# Reading a minibinder's interface with a DUF1491 protein

The target is a DUF1491 domain-containing protein from Alphaproteobacteria: MFFMSLRLKSELYVQSLVRRVQAAMGAAYVLRRGDKDAGGIYVRVNRLDGTAGVLNMFTDMDGAQSFRVVLPVDSDEAESDALIEREMQRDPDIWVVDIEDARGRHFLEGRIEGVWD

The starting design is a 72-residue minibinder: NDGLTKEDKLEKSLKRFKRRLEKAAITRLYYMDDAGGDGKKEAKALAQFQKHVKKFTEDYKKRYAEIQEEFA

Predicted structure:
């Protein structure tokens, strides 16, 4: 599992994610360019009904890229806005991807920790 | 009904439309920078932006019509 433990560089992961969303007829936005190799990744999924959730990438103890649910998909959109703004101010190296998908799909690959929906 | 006035719904709809345009513009700037002067990549970034603007405009017009019908 060297490829998984060596992880995709952050920019490549983000670009691949955007392509997957577009292939499923969703919309994806890159709201913040982070560090291209190792930048943290925040992904917001907006259901277009006033709700939006947030996931954050982390590298586990085994070196695998995983995602943690920071806000479940049924969270208030305003709460998700505030969280993303705070994280962008706190860390200039993060990537922020915003997905619009009425079904609430995050399109992430790898393990998801927490309850998304 | 949700208790919002026609004016409240129109204001929310417009604010959402403006925010979606803003996100698309930021995304276009990212892809223009990523293109590094490659004309083909620059053309793709513009086409993606134009596709977003078209969709958001259509969504806004549809929502506007729905609100007008609801309060007719």
């Amino acid at each position: 599992m060297f490829f998984m433990s060596l992880r995709l560089k952050s920019e490549l992961y983000v670009q691949s994610l955007v392509r997957r969303v577009q292939a499923a007829m969703g919309a994806a936005y890159v709201l913040r360019r982070g560090d291209k190799d190792a930048g943290g990744i925040y992904v917001r999924v907006n259901r277009l009904d006033g709700t939006a959730g947030v996931l954050n990438m982390f590298t586990d103890m085994d070196g695998a890229q995983s995602f943690r649910v920071v806000l479940p998909v049924d969270s208030d959109e305003a709460e998700s806005d505030a969280l993303i703004e705070r994280e962008m101010q706190r860390d200039p190296d993060i990537w922020v991807v915003d997905i619009e998908d009425a079904r609430g799909r995050h399109f992430l690959e790898g393990r998801i920790e927490g309850v998304w929906d | 009904n949700d208790g919002l006035t026609k004016e409240d719904k129109l204001e929310k709809s417009l604010k959402r439309f403006k925010r979606r345009l803003e996100k698309a513009a930021i995304t276009r700037l990212y892809y223009m920078d990523d293109a590094g002067g490659d004309g083909k990549k620059e053309a793709k970034a513009l086409a993606q932006f134009q596709k977003h603007v078209k969709k958001f405009t259509e969504d806004y017009k549809k929502r506007y019509a729905e609100i007008q019908e609801e309060f007719a």

The site centres on target strands carrying Tyr29, Val30, Leu31 and Trp95. Toward one end lie the target's Glu11, Gln15 and Arg33; toward the other, Arg44, Leu48 and the acidic Glu77, Asp81, Asp98 and Glu100. The binder lays its first helix across this surface, while its second helix meets target Tyr29.

All structures and changes in binding here come from computation, not measurement. Each round compares a variant with the reference, meaning the best design so far.

## Both ends of the site

Q: In round 1, is binder Tyr30 to Arg predicted to retain, exceed or fall short of the starting design's binding?

A: It falls far short. Tyr30 hydrogen-bonds to target Glu11 and Gln15 and rests against Val30, Arg33 and Trp95. With arginine, no reliable binding arrangement emerges. A flexible, positive side chain probably makes a poor substitute for the ring, especially beside target Arg33.

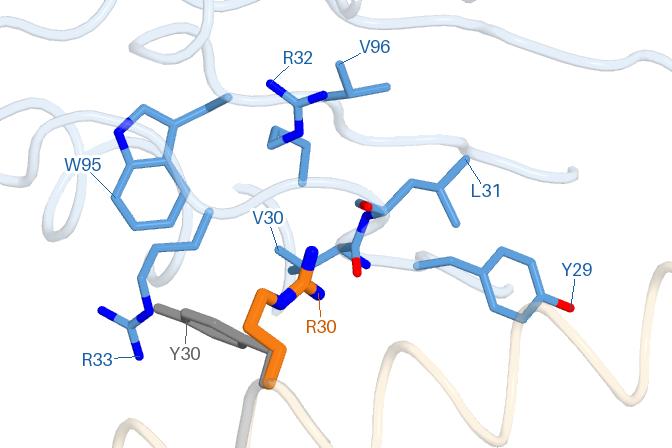
Binder Tyr30 (gray) to Arg (orange), overlaid on the earlier pose, with target residues including Val30, Arg33 and Trp95 (blue). In every panel, a dashed line is a polar contact in that particular model; some don't hold up in repeat predictions, and the text doesn't count them.

Q: Round 2 changes binder Arg16 to Gln. Is this variant expected to bind worse?

A: No, better, and it becomes the reference. Arg16 lies against target Leu48 and forms a salt bridge with Glu77, whereas glutamine only grazes Leu48. These contacts do not explain the gain.

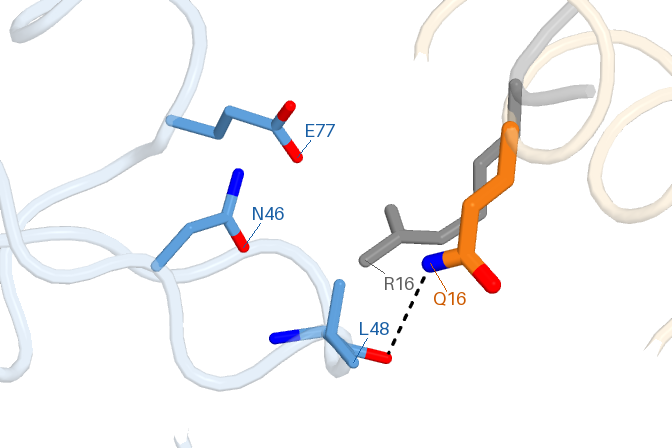
Binder Arg16 to Gln, with target Asn46, Leu48 and Glu77.

Q: True or false for round 3: binder Arg19 to Lys plus Lys23 to Gln loosens predicted binding?

A: True, by a wide margin. In the reference, Arg19 pairs with target Asp81, while Lys23 leans on target Tyr29 and Leu31 and pairs with Asp98 and Glu100. The variant cannot be placed with confidence. Losing the charge at 23 is a plausible cause, but neither mutation is tested alone.

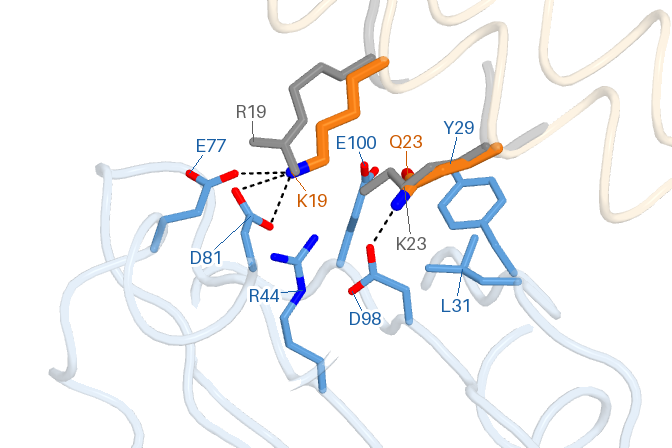
Binder Arg19 to Lys and Lys23 to Gln, with target residues including Asp81, Asp98 and Glu100.

Q: In round 4, is binder Gln48 to Glu deleterious to modelled binding?

A: No, it is roughly neutral, and the reference stands. Either side chain on this second-helix position just brushes target Gln22, so the added charge probably has little to act on. Elsewhere, binder Asp34 gains a hydrogen bond to target Gln15, and binder Arg20 loses its packing against target Glu100.

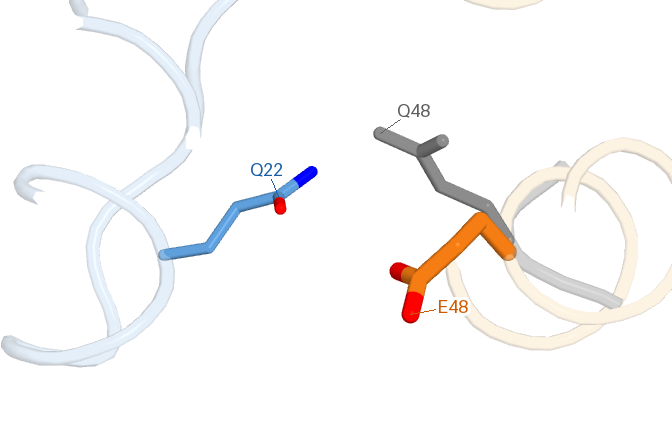
Binder Gln48 to Glu, with target Gln22.

## The first helix over the target's strands

Q: Should I expect round 5, binder Lys23 to Arg plus Tyr30 to Phe, to leave binding intact or change it?

A: Expect a change, much for the worse. Arginine keeps the charge facing target Asp98 and Glu100 but has a bulkier tip. Phenylalanine keeps the ring but lacks the hydroxyl that reaches target Glu11 and Gln15. Conservative as both look, no dependable complex results, and this round cannot divide the blame.

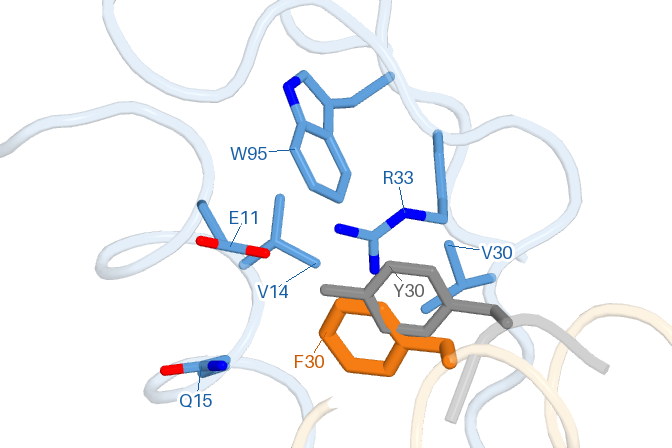
Binder Tyr30 to Phe, with target residues including Glu11, Gln15 and Trp95.

Q: In round 6, does binder Arg20 to Ile plus Ile26 to Ala undermine the reference's predicted binding?

A: Yes, severely. Arg20 forms a salt bridge with target Glu100, and Ile26 sits against target Leu31. The variant's placement is uncertain. It gives up both a charge and some hydrophobic surface, and either loss could matter.

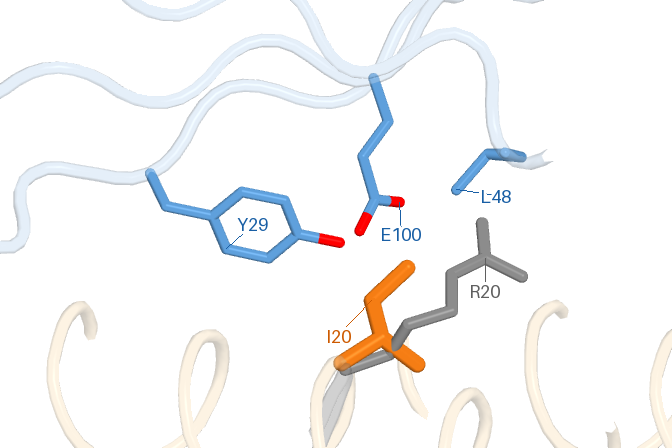
Binder Arg20 to Ile, overlaid on the earlier pose, with target Tyr29, Leu48 and Glu100.

Q: Round 7 combines binder Ile26 to Val with Thr27 to Lys. Does computed binding match, exceed or fall short of the reference's?

A: It falls far short, with no convincing fit to the target. Thr27 normally nestles against target Tyr29 and hydrogen-bonds to the backbone of Val30. Lysine may be too long for that spot, and valine may reach target Leu31 less well, but their effects are not separated.

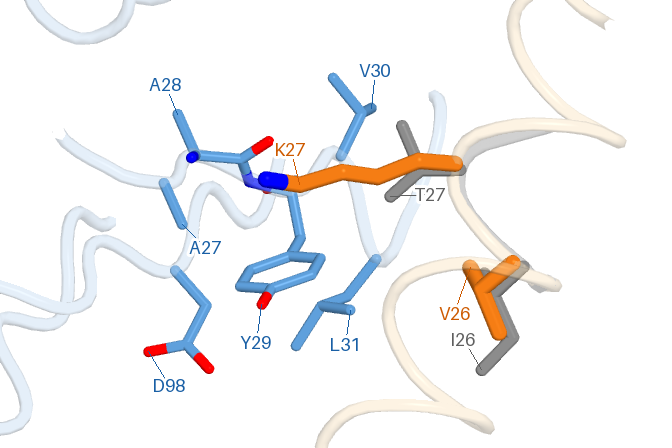
Binder Ile26 to Val and Thr27 to Lys, overlaid on the earlier pose, with target residues including Tyr29, Val30 and Leu31.

Q: In round 8, is the binder Tyr30 to Val variant predicted to bind worse?

A: Yes, worse. The hydrogen bonds to target Glu11 and Gln15 vanish, as does the contact with Trp95, and valine merely skims Val30, Leu31 and Arg33. Binder Tyr31 now meets target Val30, and binder Asp34 pairs with target Arg33, apparently without making up the loss.

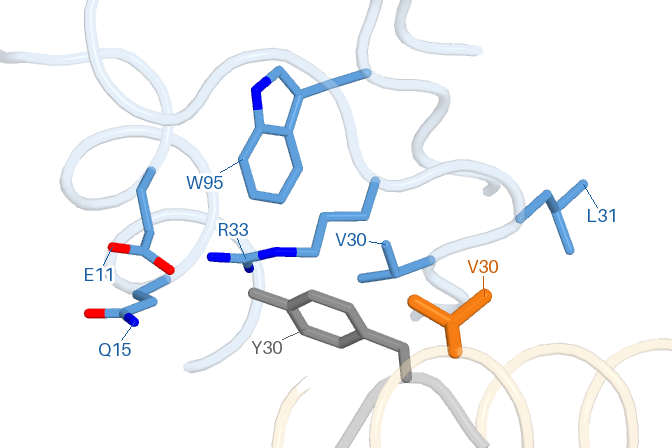
Binder Tyr30 to Val, with target residues including Val30, Leu31 and Arg33.

Q: True or false for round 9: binder Tyr30 to Phe alone is modelled to bind less tightly than the reference?

A: True, much less tightly, and no trustworthy placement is found. Only the hydroxyl is missing, which suggests that its hydrogen bonds to target Glu11 and Gln15 matter greatly. This mutation could account for round 5 by itself. Why valine fares less badly is unclear.

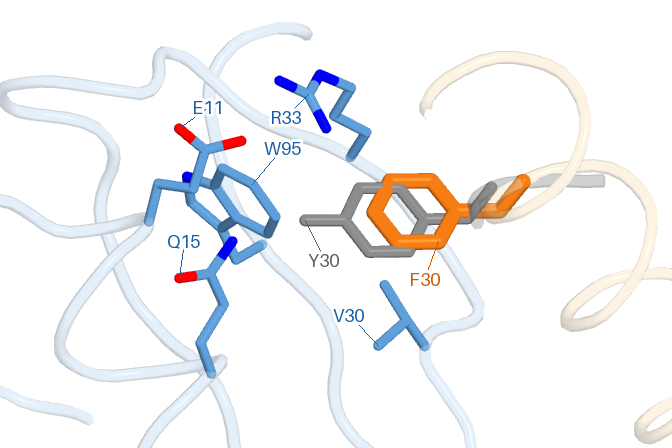
Binder Tyr30 to Phe, with target Glu11, Gln15, Val30, Arg33 and Trp95.

## The charged flanks

Q: In round 10, is binder Arg19 to His deleterious to predicted binding?

A: Yes, it is deleterious. Arg19 forms a salt bridge with target Asp81, although it also sits near the positive Arg44. Histidine makes no lasting contact, probably because it is shorter and mostly uncharged.

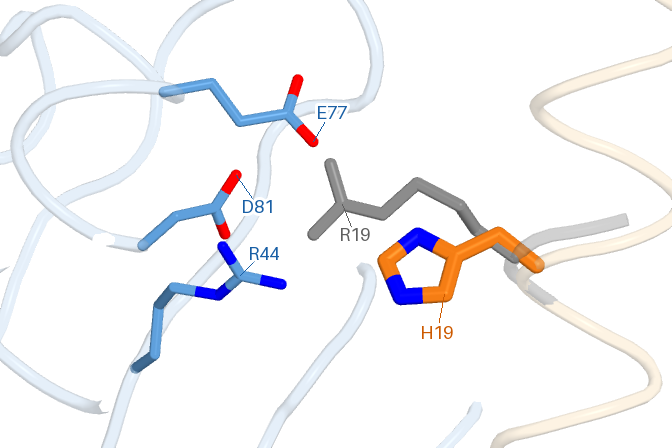
Binder Arg19 to His, with target Arg44, Glu77 and Asp81.

Q: In round 11, should I expect binder Asp33 to Tyr to preserve binding or change it?

A: Expect a large change for the worse. Aspartate forms a salt bridge with target Arg33, which tyrosine hardly contacts. Opposite charge seems more useful here than a large ring.

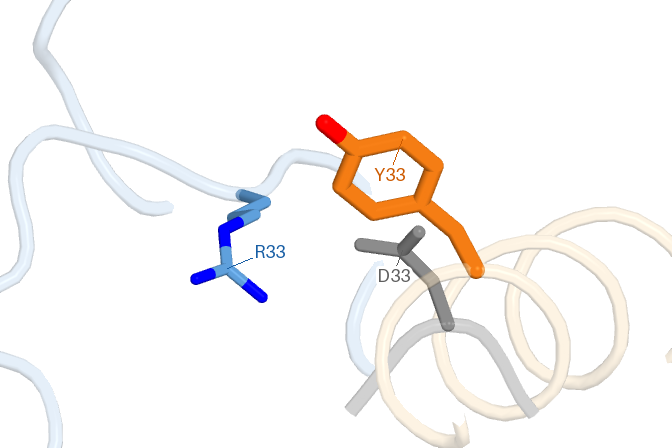
Binder Asp33 to Tyr, with target Arg33.

Q: In round 12, does binder Leu29 to Asp plus Asp34 to Ala undermine what the reference does well?

A: No, predicted binding improves, and both mutations enter the reference. Position 29 has no consistent target contact before or after. Asp34 sits near the negative target Glu11, whereas alanine lightly touches Glu11, Gln15 and Arg33. Relief of repulsion is a reasonable explanation, though neither mutation is isolated. The gain comes despite binder Arg19 losing its bridge to target Asp81 in this model.

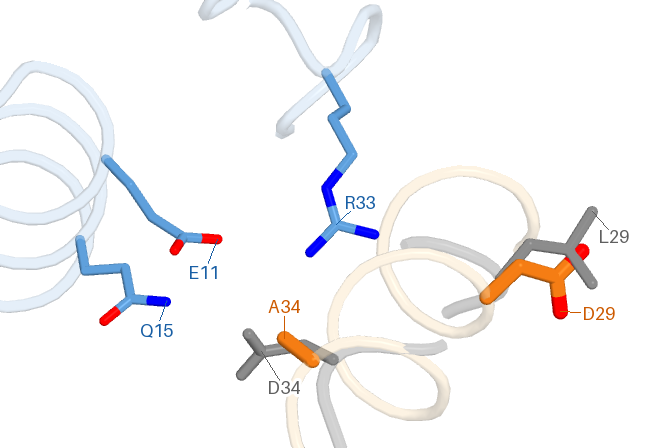
Binder Leu29 to Asp and Asp34 to Ala, with target Glu11, Gln15 and Arg33.

## Around target Tyr29 and Glu100

Q: In round 13, does binder Phe56 to Ile retain, exceed or fall short of the reference's computed binding?

A: It exceeds it and becomes the reference. Phenylalanine presses on target Tyr29 from the second helix, while isoleucine scarcely reaches it. Binder Gln16 now rests on target Leu48 and hydrogen-bonds to its backbone, although binder Arg19 comes near the like-charged target Arg44. The smaller side chain may let the binder settle differently.

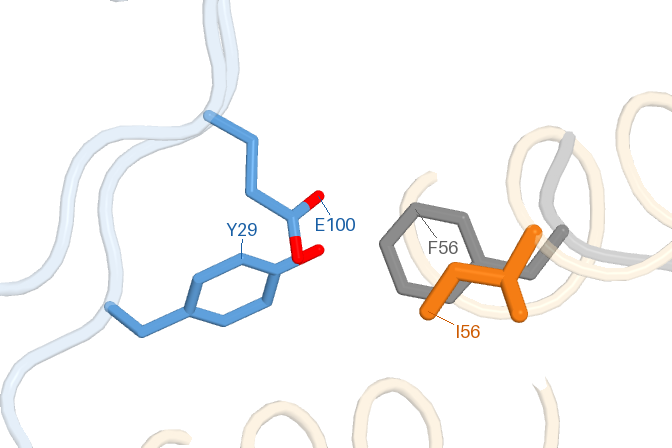
Binder Phe56 to Ile, with target Tyr29 and Glu100.

Q: Round 14 changes binder Thr27 to Trp. Is binding expected to be worse?

A: Yes, far worse. Threonine fits against target Tyr29 and the Val30 backbone, but the tryptophan variant has no reliable docked position. There is probably too little room for its large rings so close to the strand.

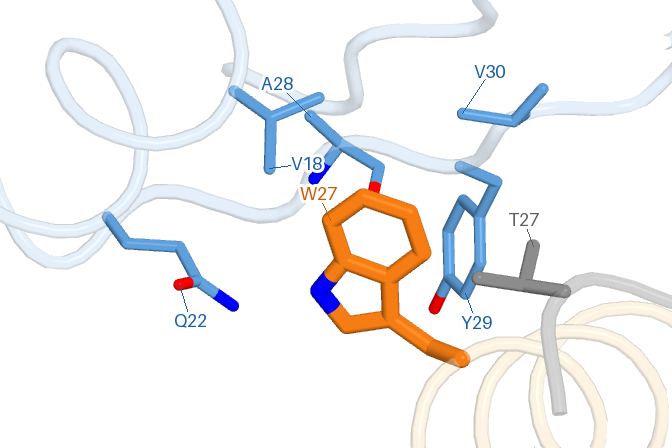
Binder Thr27 to Trp, with target residues including Ala28, Tyr29 and Val30.

Q: True or false for round 15: binder Thr27 to Ser weakens predicted binding?

A: False; it is roughly equal, and the reference keeps threonine. Serine preserves both the contact with target Tyr29 and the hydrogen bond to the Val30 backbone, suggesting that a small side chain with a hydroxyl suffices. Elsewhere, binder Ala24 gains contact with target Tyr29, and binder Gln48 loses a hydrogen bond to target Gln22.

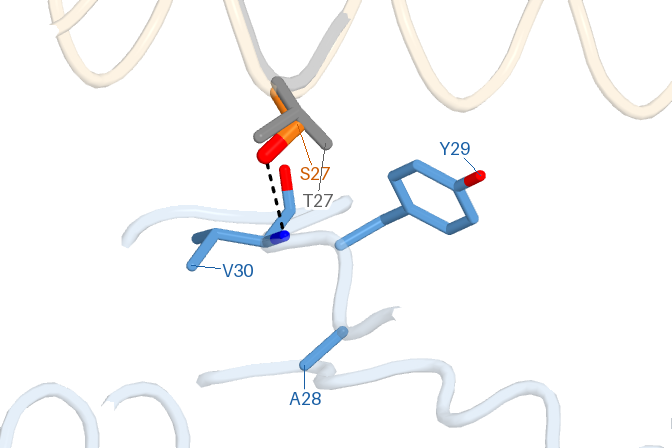
Binder Thr27 to Ser, with target Ala28, Tyr29 and Val30.

Q: In round 16, is binder Arg20 to Phe deleterious to modelled binding?

A: Yes, strongly. Phenylalanine still lies against target Glu100 but loses the salt bridge and the contact with Leu48. Binder Gln16 also lets go of target Leu48, and binder Tyr31 loses a hydrogen bond to target Gln15. Position 20 appears to need its positive charge, which also fits round 6.

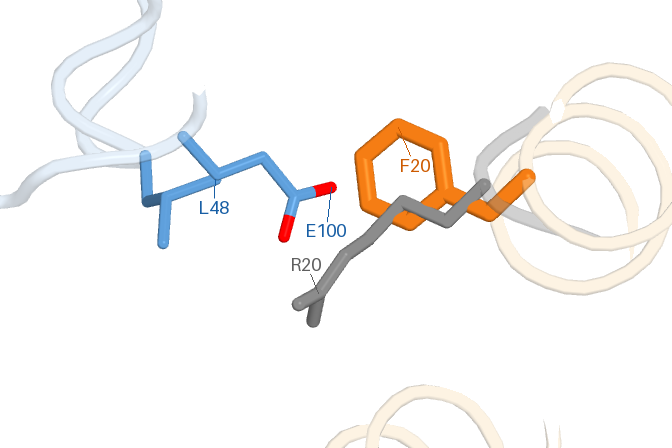
Binder Arg20 to Phe, with target Leu48 and Glu100.

Q: In round 17, should I expect binder Ile56 to Val to leave binding intact or change it?

A: Expect it to stay about intact; the reference keeps isoleucine. Both residues make only glancing contact with target Tyr29, so removing one carbon probably costs little.

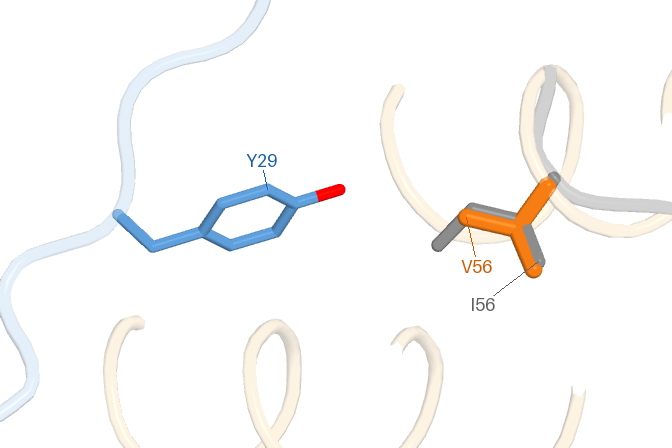
Binder Ile56 to Val, with target Tyr29.

## The whole interface

The best design of the series comes from round 13. It carries Arg16 to Gln, Leu29 to Asp, Asp34 to Ala and Phe56 to Ile, and is predicted to bind far better than the start, with a confidently modelled interface.

Its sequence is: NDGLTKEDKLEKSLKQFKRRLEKAAITRDYYMDAAGGDGKKEAKALAQFQKHVKKITEDYKKRYAEIQEEFA

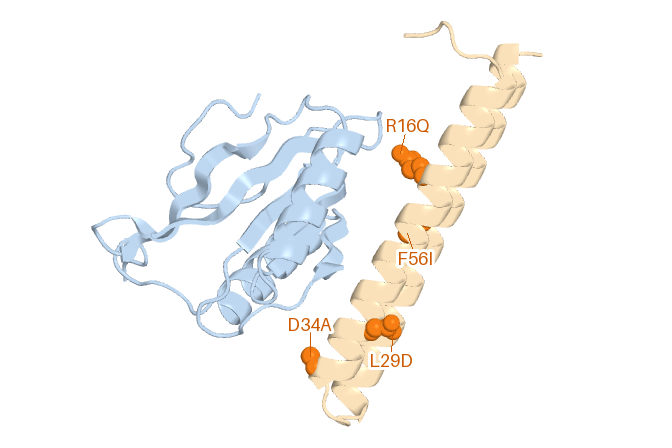
The final complex, with the target pale blue, the binder pale orange and side chains that differ from the start as orange spheres.

The predictions favor a binder whose first helix carries the interface. Position 30 wants tyrosine, with its ring against target Val30, Arg33 and Trp95 and its hydroxyl reaching Glu11 and Gln15. Position 27 wants threonine or serine to bond with the target's Val30 backbone. Complementary charges flank these: binder Arg19 faces target Glu77 and Asp81, binder Arg20 faces target Glu100, and binder Asp33 faces target Arg33. The binder's positive Lys23 and hydrophobic Ile26 also look worth keeping, though they are changed only in paired mutations.

At the edges, the predictions favor glutamine over arginine at binder position 16, isoleucine or valine over phenylalanine at 56, and possibly an uncharged residue at 34, near target Glu11. They argue against bulk at 27, removing the hydroxyl at 30, and trading the salt bridges at 19, 20 or 33 for aromatic rings.